Client: How can an antibody grip a surface where arginines and aspartates lie among aromatic rings, mostly on loops? Charges need partners when they leave water, while rings need nonpolar cover. My target is the bacterial Fels-1 Prophage Protein-like protein, and my binder is an antibody Fv.

The target sequence is: MPMKIPFLVLALAATAAQAAPALRTPQAGVLCDRYFCADQQGVSGELTRKYLGAEAAASLAAQGDFDRSAFTYANGVFCDTRERVCREDRYFDPDGKRSGAVDPVHTRLLFPQ

The starting design is: VH: QVQLQESGPGLVKPSETLSLTCTVSGFPVSILHNHWVRQAPGKGLEWLGVIKNMGSTKYNTPFTSRLTISVDTSKNQFSLKLSSVTAADTAVYYCAREYSDTLAHWGQGTLVTVSS VL: EIVLTQSPDFQSVTPKEKVTITCRASQSVGKYLHWYQQKPDQSPKLLIKHATYLQSGIPSRFSGSGSGTDFTLTINSLEAEDAATYYCQQDGQLPYTFGQGTKLEIK

The two are predicted to dock like this:
Amino acid sequence: MPMKIPFLVLALAATAAQAAPALRTPQAGVLCDRYFCADQQGVSGELTRKYLGAEAAASLAAQGDFDRSAFTYANGVFCDTRERVCREDRYFDPDGKRSGAVDPVHTRLLFPQ
Amino acid sequence: QVQLQESGPGLVKPSETLSLTCTVSGFPVSILHNHWVRQAPGKGLEWLGVIKNMGSTKYNTPFTSRLTISVDTSKNQFSLKLSSVTAADTAVYYCAREYSDTLAHWGQGTLVTVSS
Amino acid sequence: EIVLTQSPDFQSVTPKEKVTITCRASQSVGKYLHWYQQKPDQSPKLLIKHATYLQSGIPSRFSGSGSGTDFTLTINSLEAEDAATYYCQQDGQLPYTFGQGTKLEIK
């Protein structure tokens, strides 16, 4: 029985540390991970080239078509430009509604007004 | 040039723990979500679970008590441990990387046989 | 858990024919339905993501359609190299699930 603190205050603190890390914001309304940048209109090859460079832009283009208006950053944060919201994940509950909790920090960064 | 390669013992005895490692090259293992999928001989694909880029895990319901997925960033690897195995756990095991909401890259797979 | 049911389970096909494979989800998965091809002794290969988006390097004779619960993979003018097992997969909800597979053989 590992009773080390089970409580591991850390175990309790670890849940507090579950907040997704912030992404880069090279300019207001632009939110990037290491692989792509997006703004309120979605994933942008031009912004990706501008802030992450040509190799990142080429890698993004090489992925082919995907939904640029609803997308997941490498840190797991999911953003939907039609709803103008970011959430902790993209999943649906059995009723067909998004079950991921709203992420207000990333929502404000990508959709500042 | 992202590559994933599974490694580990091909034979495991019943009731023991199946242990596999996926070595990732071409990007840091901690950046994206990493998955395990298996396929019993002659059967379909079965998703086992994921370890997300920040270390949290989710497992398919039948495996929640037996499966552990972990990451070792210093070796750029993620691993699977499945305890208390039986012959029903004989399968080809694949590691896979999620990118852009899909399992875009897969390892070649490794057969693990559970037998005395 | 979302069950994906493919049809047919097996089909023997003459080259140049059109092949249609369906996948029905027990609950809506929105656009989060993907198609994979798996040849013997190989890992699965992503053909189509998000129901309709053909992946780079995949021949244009492959197409996908549908949303919600009813999805279709179409191969227009089958080639001998298309003999394989095809799987649909959803990742709209955890756990991720696959259809049971559709095996295509060449006559």

Consultant: We can compare each mutant with the template, meaning the best design so far. All structures and changes in binding here come from computation, not measurement. Numbering runs sequentially along each chain, and I label the binder's residues heavy or light.

Client: What does light Q93S/Y96L do in CDR-L3?

Consultant: Predicted binding is unchanged, so the template stays. Light Gln93 lies against target Phe92 and hydrogen-bonds to the backbone of target Asp93; serine bonds to the Phe92 backbone instead. Light Tyr96 hydrogen-bonds to target Arg90 and Tyr91, whereas leucine only grazes Tyr91. Those tyrosine bonds appear dispensable, unless the serine compensates.

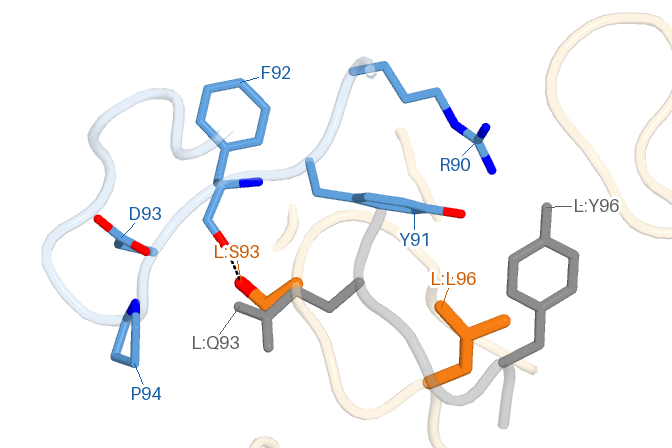
Light Q93S/Y96L, with old side chains gray, new ones orange, and target residues Arg90 through Pro94 blue. These views use one predicted model apiece and draw its polar contacts as dashes; the discussion ignores those that don't recur across predictions.

Client: And heavy N53S with light G92K?

Consultant: That mutant is inferior by the score. Heavy Asn53 in CDR-H2 hydrogen-bonds to the backbone of target Ala74, and light Gly92 in CDR-L3 pairs backbone to backbone with target Phe92. The mutant has no reliably modelled binding arrangement. Lysine may disturb that close backbone approach, but the two substitutions cannot be separated.

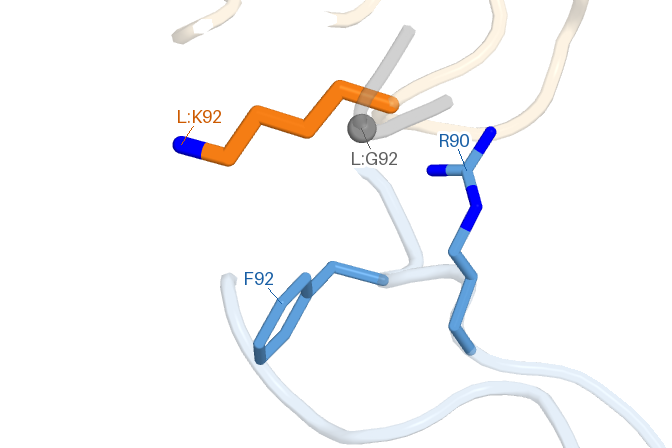
Light G92K with target Arg90 and Phe92.

Client: How does heavy L32M fare in CDR-H1?

Consultant: It is predicted to be tolerated, without displacing the template. Leucine rests against target Ala74, while the more flexible methionine just brushes target Asn75. The exact fit of this small nonpolar contact seems to matter little.

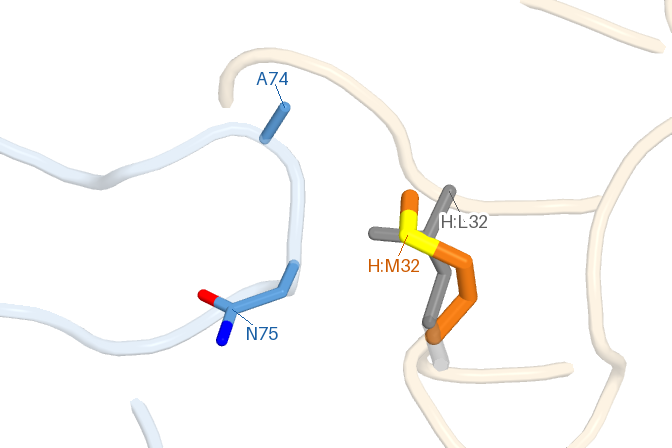
Heavy L32M near target Ala74 and Asn75, with the old binder overlaid on the new pose.

Client: What about light Q93M?

Consultant: Predicted binding is improved, and this becomes the template. Glutamine's contacts with target Phe92 and the Asp93 backbone give way to methionine lying against target Pro94. A flexible nonpolar chain plausibly suits the proline ring, and it costs less to remove from water than an amide.

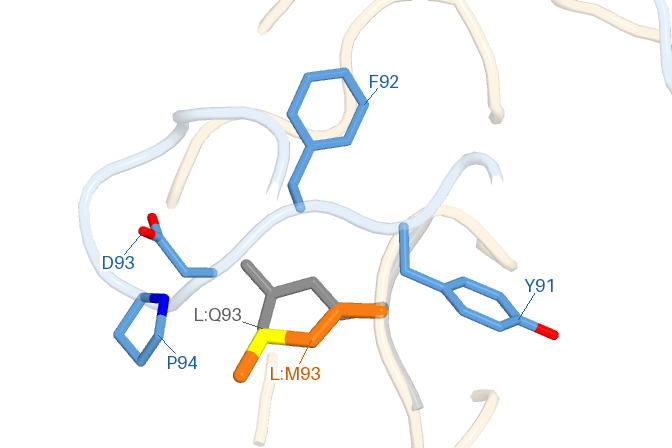
Light Q93M with target Tyr91, Phe92, Asp93 and Pro94.

Client: What happens with heavy P28W in CDR-H1?

Consultant: It is predicted to be damaging. Proline makes only glancing contact with target Arg34, and tryptophan finds no lasting partner. So little contact is lost that the cause may lie in the loop itself, whose shape proline could help to hold.

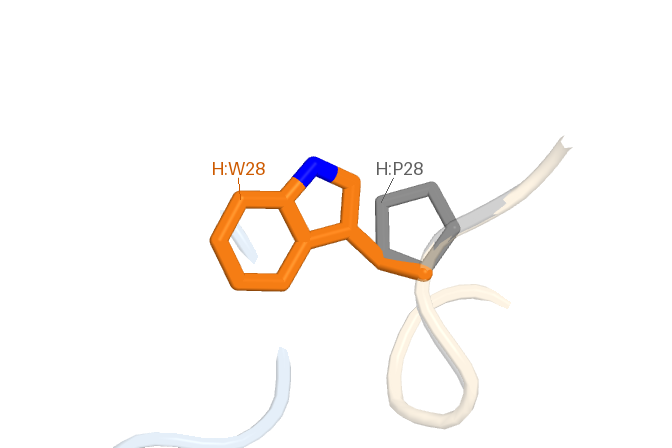
Heavy P28W, with the old binder overlaid on the new pose and no target residue near enough to draw.

Client: And light K31Y in CDR-L1?

Consultant: Predicted binding is greatly reduced. Lysine lies along target Asp67, forms a salt bridge with it and hydrogen-bonds to the backbone of target Ala70. Tyrosine keeps no stable contact, and the binder shifts on the target. The positive charge probably helps to fix the docking orientation.

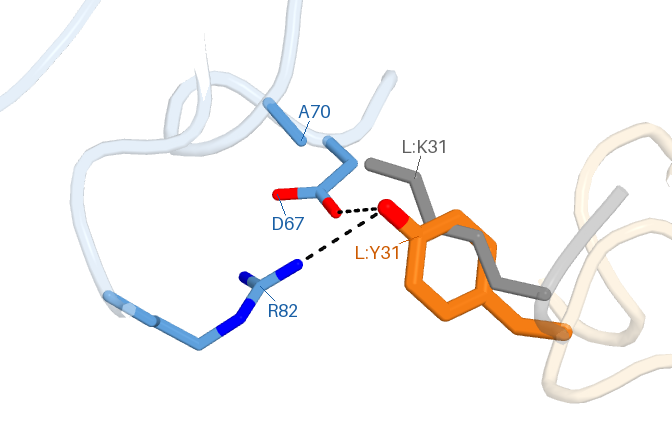
Light K31Y with target Asp67, Ala70 and Arg82.

Client: How does light D91E compare, in CDR-L3?

Consultant: It is far inferior by the score. Aspartate sits against target Arg90, holding it through both a salt bridge and a backbone hydrogen bond. With glutamate, the complex cannot be placed with confidence. Since the charge is the same, I infer that one extra methylene spoils a closely fitted geometry.

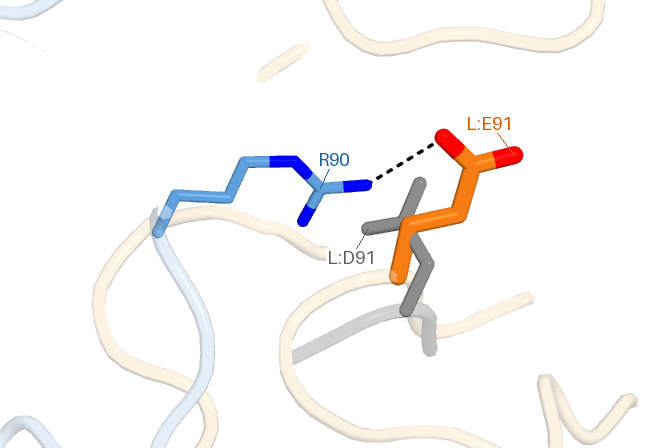
Light D91E with target Arg90.

Client: What comes of light Y53I in CDR-L2?

Consultant: Predicted binding is reduced. The tyrosine spreads across target Asp65, Phe66 and Asp67, while isoleucine reaches only Phe66. Elsewhere, light Asp91 loses its packing against target Arg90. A broad ring seems to cover this target loop better than a short, branched chain.

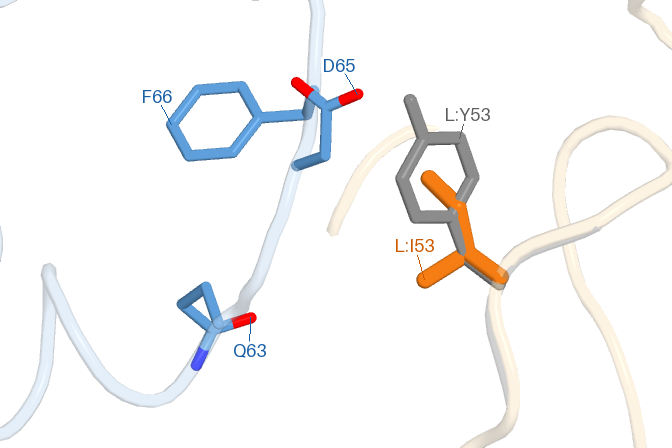
Light Y53I near target Gln63, Asp65 and Phe66, with the old binder overlaid on the new pose.

Client: And light K49W/Y53L?

Consultant: The pair is predicted to be severely damaging. Light Lys49, a framework residue, leans on target Phe66, but tryptophan makes no persistent contact. Light Leu53 merely skims Phe66, and light Asp91 again loses its packing against target Arg90. Uncovering this loop at both positions may explain the size of the drop, though each one's share is unknown.

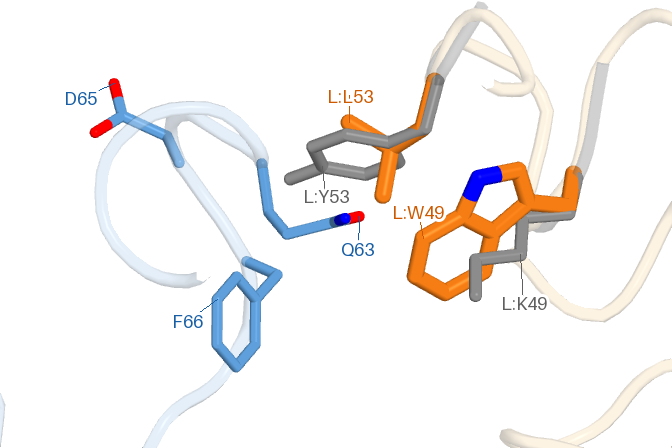
Light K49W/Y53L near target Gln63, Asp65 and Phe66, with the old binder overlaid on the new pose.

Client: What does light M93L do?

Consultant: Predicted binding is sharply reduced. Methionine rests on target Pro94, whereas the leucine mutant yields no trustworthy arrangement to inspect. Glutamine is accommodated here, as is serine in a paired substitution, so hydrophobicity alone is not the rule. Leucine's branching may be the obstacle.

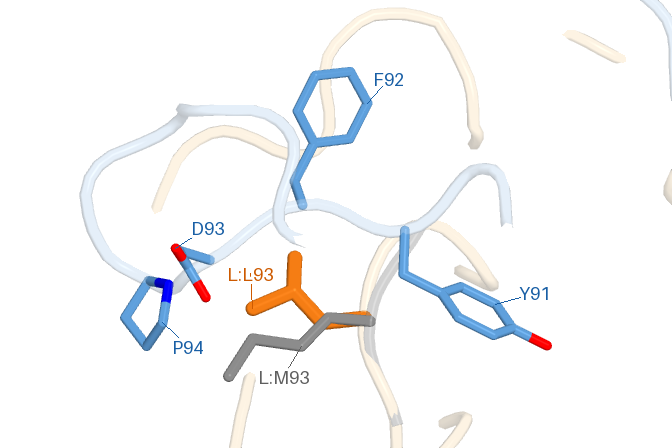
Light M93L with target Tyr91, Phe92, Asp93 and Pro94.

Client: How about heavy I31D in CDR-H1?

Consultant: This mutant is superior by the score and becomes the template. Isoleucine simply lies against target Arg34, while aspartate forms a salt bridge with it. Heavy Pro28 also settles against that arginine, although light Asp91 loses its packing against target Arg90. Giving the positive charge a partner is the likely benefit.

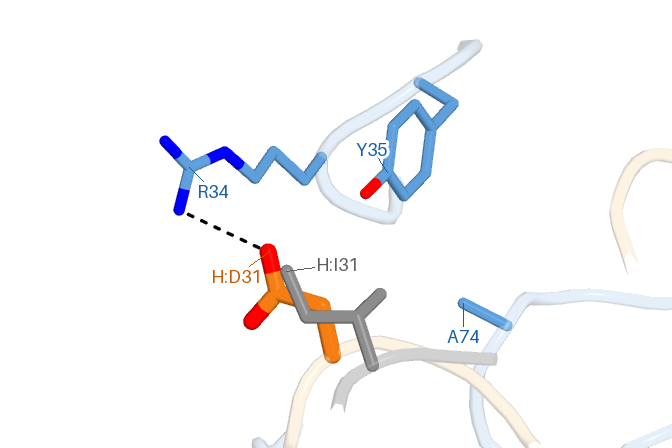
Heavy I31D with target Arg34, Tyr35 and Ala74.

Client: And heavy M54D in CDR-H2?

Consultant: Predicted binding is essentially unchanged, so methionine stays. It covers target Ala19 and Ala20, whereas aspartate only brushes target Gln18 and Ala20. Neighbouring heavy Asn53 gains contact with Ala20, which may offset the lost nonpolar cover.

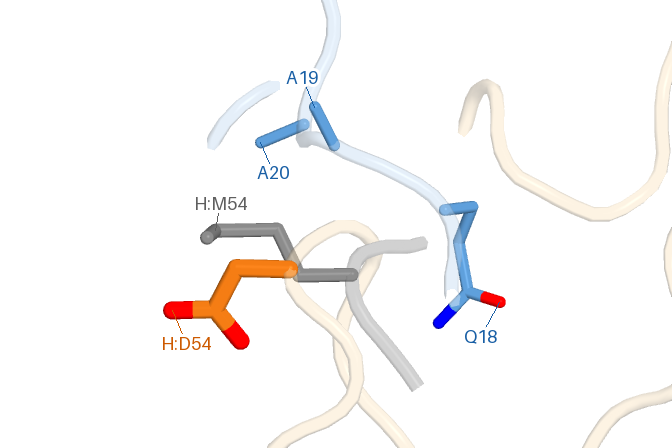
Heavy M54D with target Gln18, Ala19 and Ala20.

Client: What about heavy H33M with light Q55T?

Consultant: They are predicted to be tolerated, and neither is carried forward. In CDR-H1, heavy position 33 trades faint contacts with target Ala74, Asn75 and Gly76 for an equally faint one with target Tyr91. Light position 55, in CDR-L2, has no stable partner either way. Heavy Lys52 gains a hydrogen bond to the backbone of target Glu88 and light Asp91 regains its packing against target Arg90, while heavy Met54 leaves target Ala20. These shifts may roughly cancel.

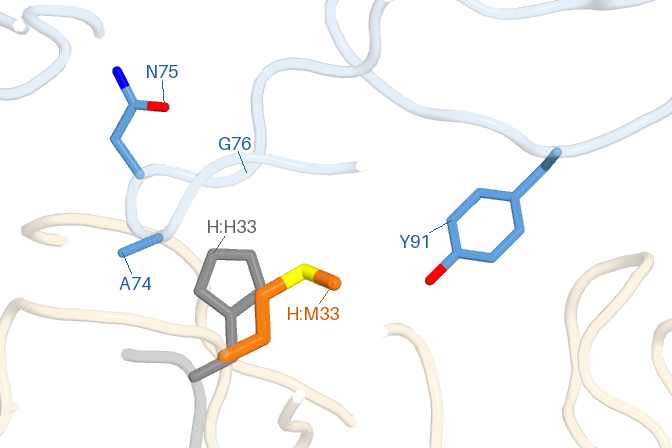
Heavy H33M with target Ala74, Asn75, Gly76 and Tyr91.

Client: How does light K49Y fare?

Consultant: It is inferior by the score. In the current template, lysine hydrogen-bonds to target Gln63. Tyrosine bonds to the backbone of target Gln63 and Asp65 and meets Phe66, while heavy Pro28 loses contact with target Arg34. The new contacts look reasonable and do not readily explain the decline.

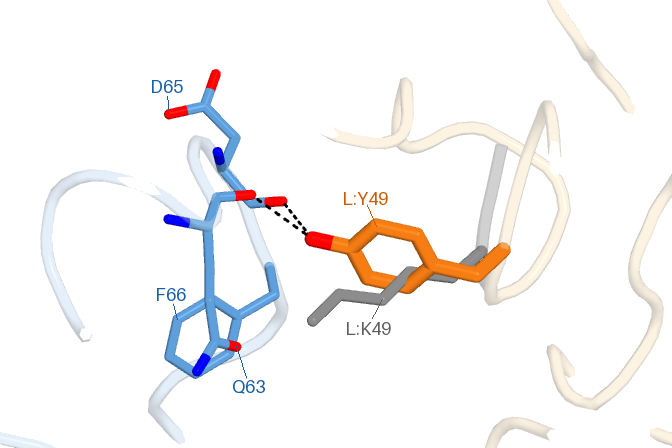
Light K49Y with target Gln63, Asp65 and Phe66.

Client: And heavy N53V/Y99F?

Consultant: The pair is predicted to be advantageous, and both enter the template. Heavy Val53 gives up asparagine's hydrogen bond to the backbone of target Ala74 and nestles against target Pro21 and Asn75. In CDR-H3, heavy Phe99 keeps the ring contacts with target Tyr35 and Gln63 but loses the hydrogen bond to Gln63. Heavy Pro28 also slips off target Arg34. Nonpolar fit may be worth more here than those bonds, though neither substitution can take the credit alone.

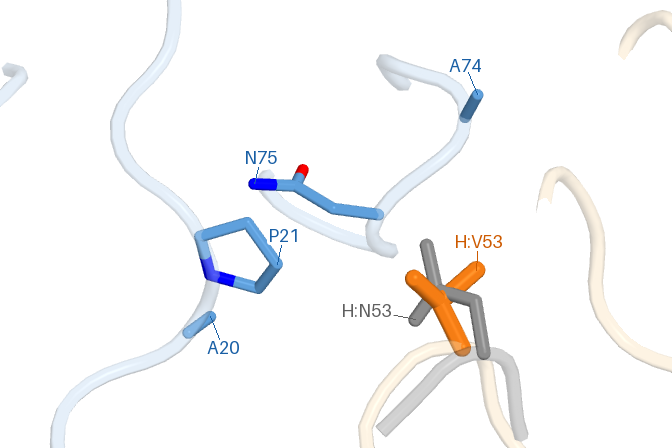
Heavy N53V with target Ala20, Pro21, Ala74 and Asn75.

Client: What happens with heavy H33S and light Y32R?

Consultant: Predicted binding is greatly reduced. Heavy His33 contacts target Asn75, and serine holds nothing steadily. Light Tyr32, in CDR-L1, lies against target Arg90, Phe92 and Arg98 and hydrogen-bonds to Arg98. Its replacement still touches Arg90, but brings positive charge next to positive charge. Heavy Asp101 loses its hydrogen bond to target Thr72 and its packing against Arg90, and light Lys31 loses its salt bridge to target Asp67. Repulsion is a plausible cause, although the serine may contribute.

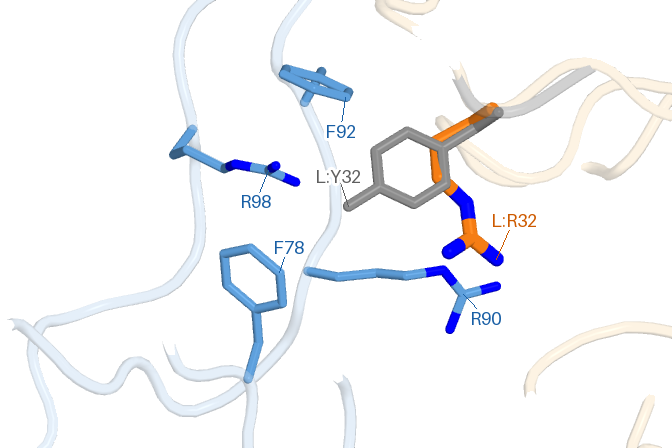
Light Y32R with target Phe78, Arg90, Phe92 and Arg98.

Client: What about heavy S100L with light L94Y?

Consultant: Predicted binding is improved, making this the template. In CDR-H3, heavy Ser100 hydrogen-bonds to target Gln63, whereas leucine reaches the rings of target Phe36 and Phe66. In CDR-L3, light Tyr94 keeps leucine's contact with target Tyr91 and adds a hydrogen bond to it. The target backbone also gains hydrogen bonds, at Gln63 and Asp65 from light Lys49 and at Ala62 from light Ser56. Better cover of the rings and the added bonds could both help, but the substitutions are not assessed separately.

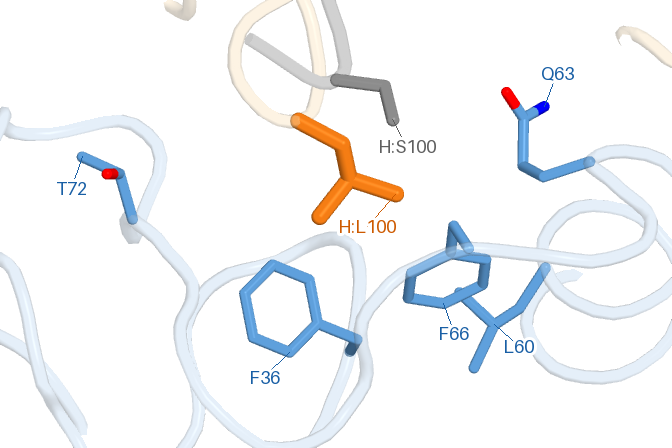
Heavy S100L with target Phe36, Leu60, Gln63, Phe66 and Thr72.

Client: Which design comes out best overall?

Consultant: That latest template, which is far superior to the start by the score and has a confidently modelled interface. It carries heavy I31D/N53V/Y99F/S100L and light Q93M/L94Y.

Its sequence is: VH: QVQLQESGPGLVKPSETLSLTCTVSGFPVSDLHNHWVRQAPGKGLEWLGVIKVMGSTKYNTPFTSRLTISVDTSKNQFSLKLSSVTAADTAVYYCAREFLDTLAHWGQGTLVTVSS VL: EIVLTQSPDFQSVTPKEKVTITCRASQSVGKYLHWYQQKPDQSPKLLIKHATYLQSGIPSRFSGSGSGTDFTLTINSLEAEDAATYYCQQDGMYPYTFGQGTKLEIK

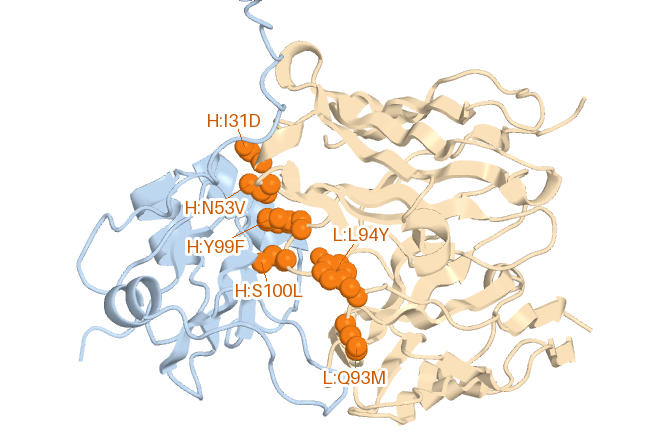
The whole final complex, with the target pale blue, the binder pale orange and side chains that differ from the start as orange spheres.

Client: So what does this target want from a binder?

Consultant: The predictions favor matched charges with closely fitted nonpolar contacts around them. Target Arg90 is central, met by light Asp91 and heavy Asp101 and flanked by light Tyr32. Light Lys31 pairs with target Asp67, and heavy Asp31 with target Arg34.

Around these, they favor the broad ring of light Tyr53 and the slender light Lys49 beside target Phe66, and unbranched light Met93 on target Pro94. With support only from paired substitutions, they also favor nonpolar heavy Val53, Phe99 and Leu100, a hydrogen-bonding ring at light Tyr94, and keeping light Gly92 against the target backbone.

They argue against lengthening light Asp91, swapping either of those light lysines for a ring, putting leucine at light position 93 or tryptophan at heavy position 28, and probably against adding positive charge beside target Arg90. Heavy positions 32 and 54 look more forgiving. Where the fit is close, shape seems to matter as much as chemical class, since even a conservative substitution can greatly reduce predicted binding.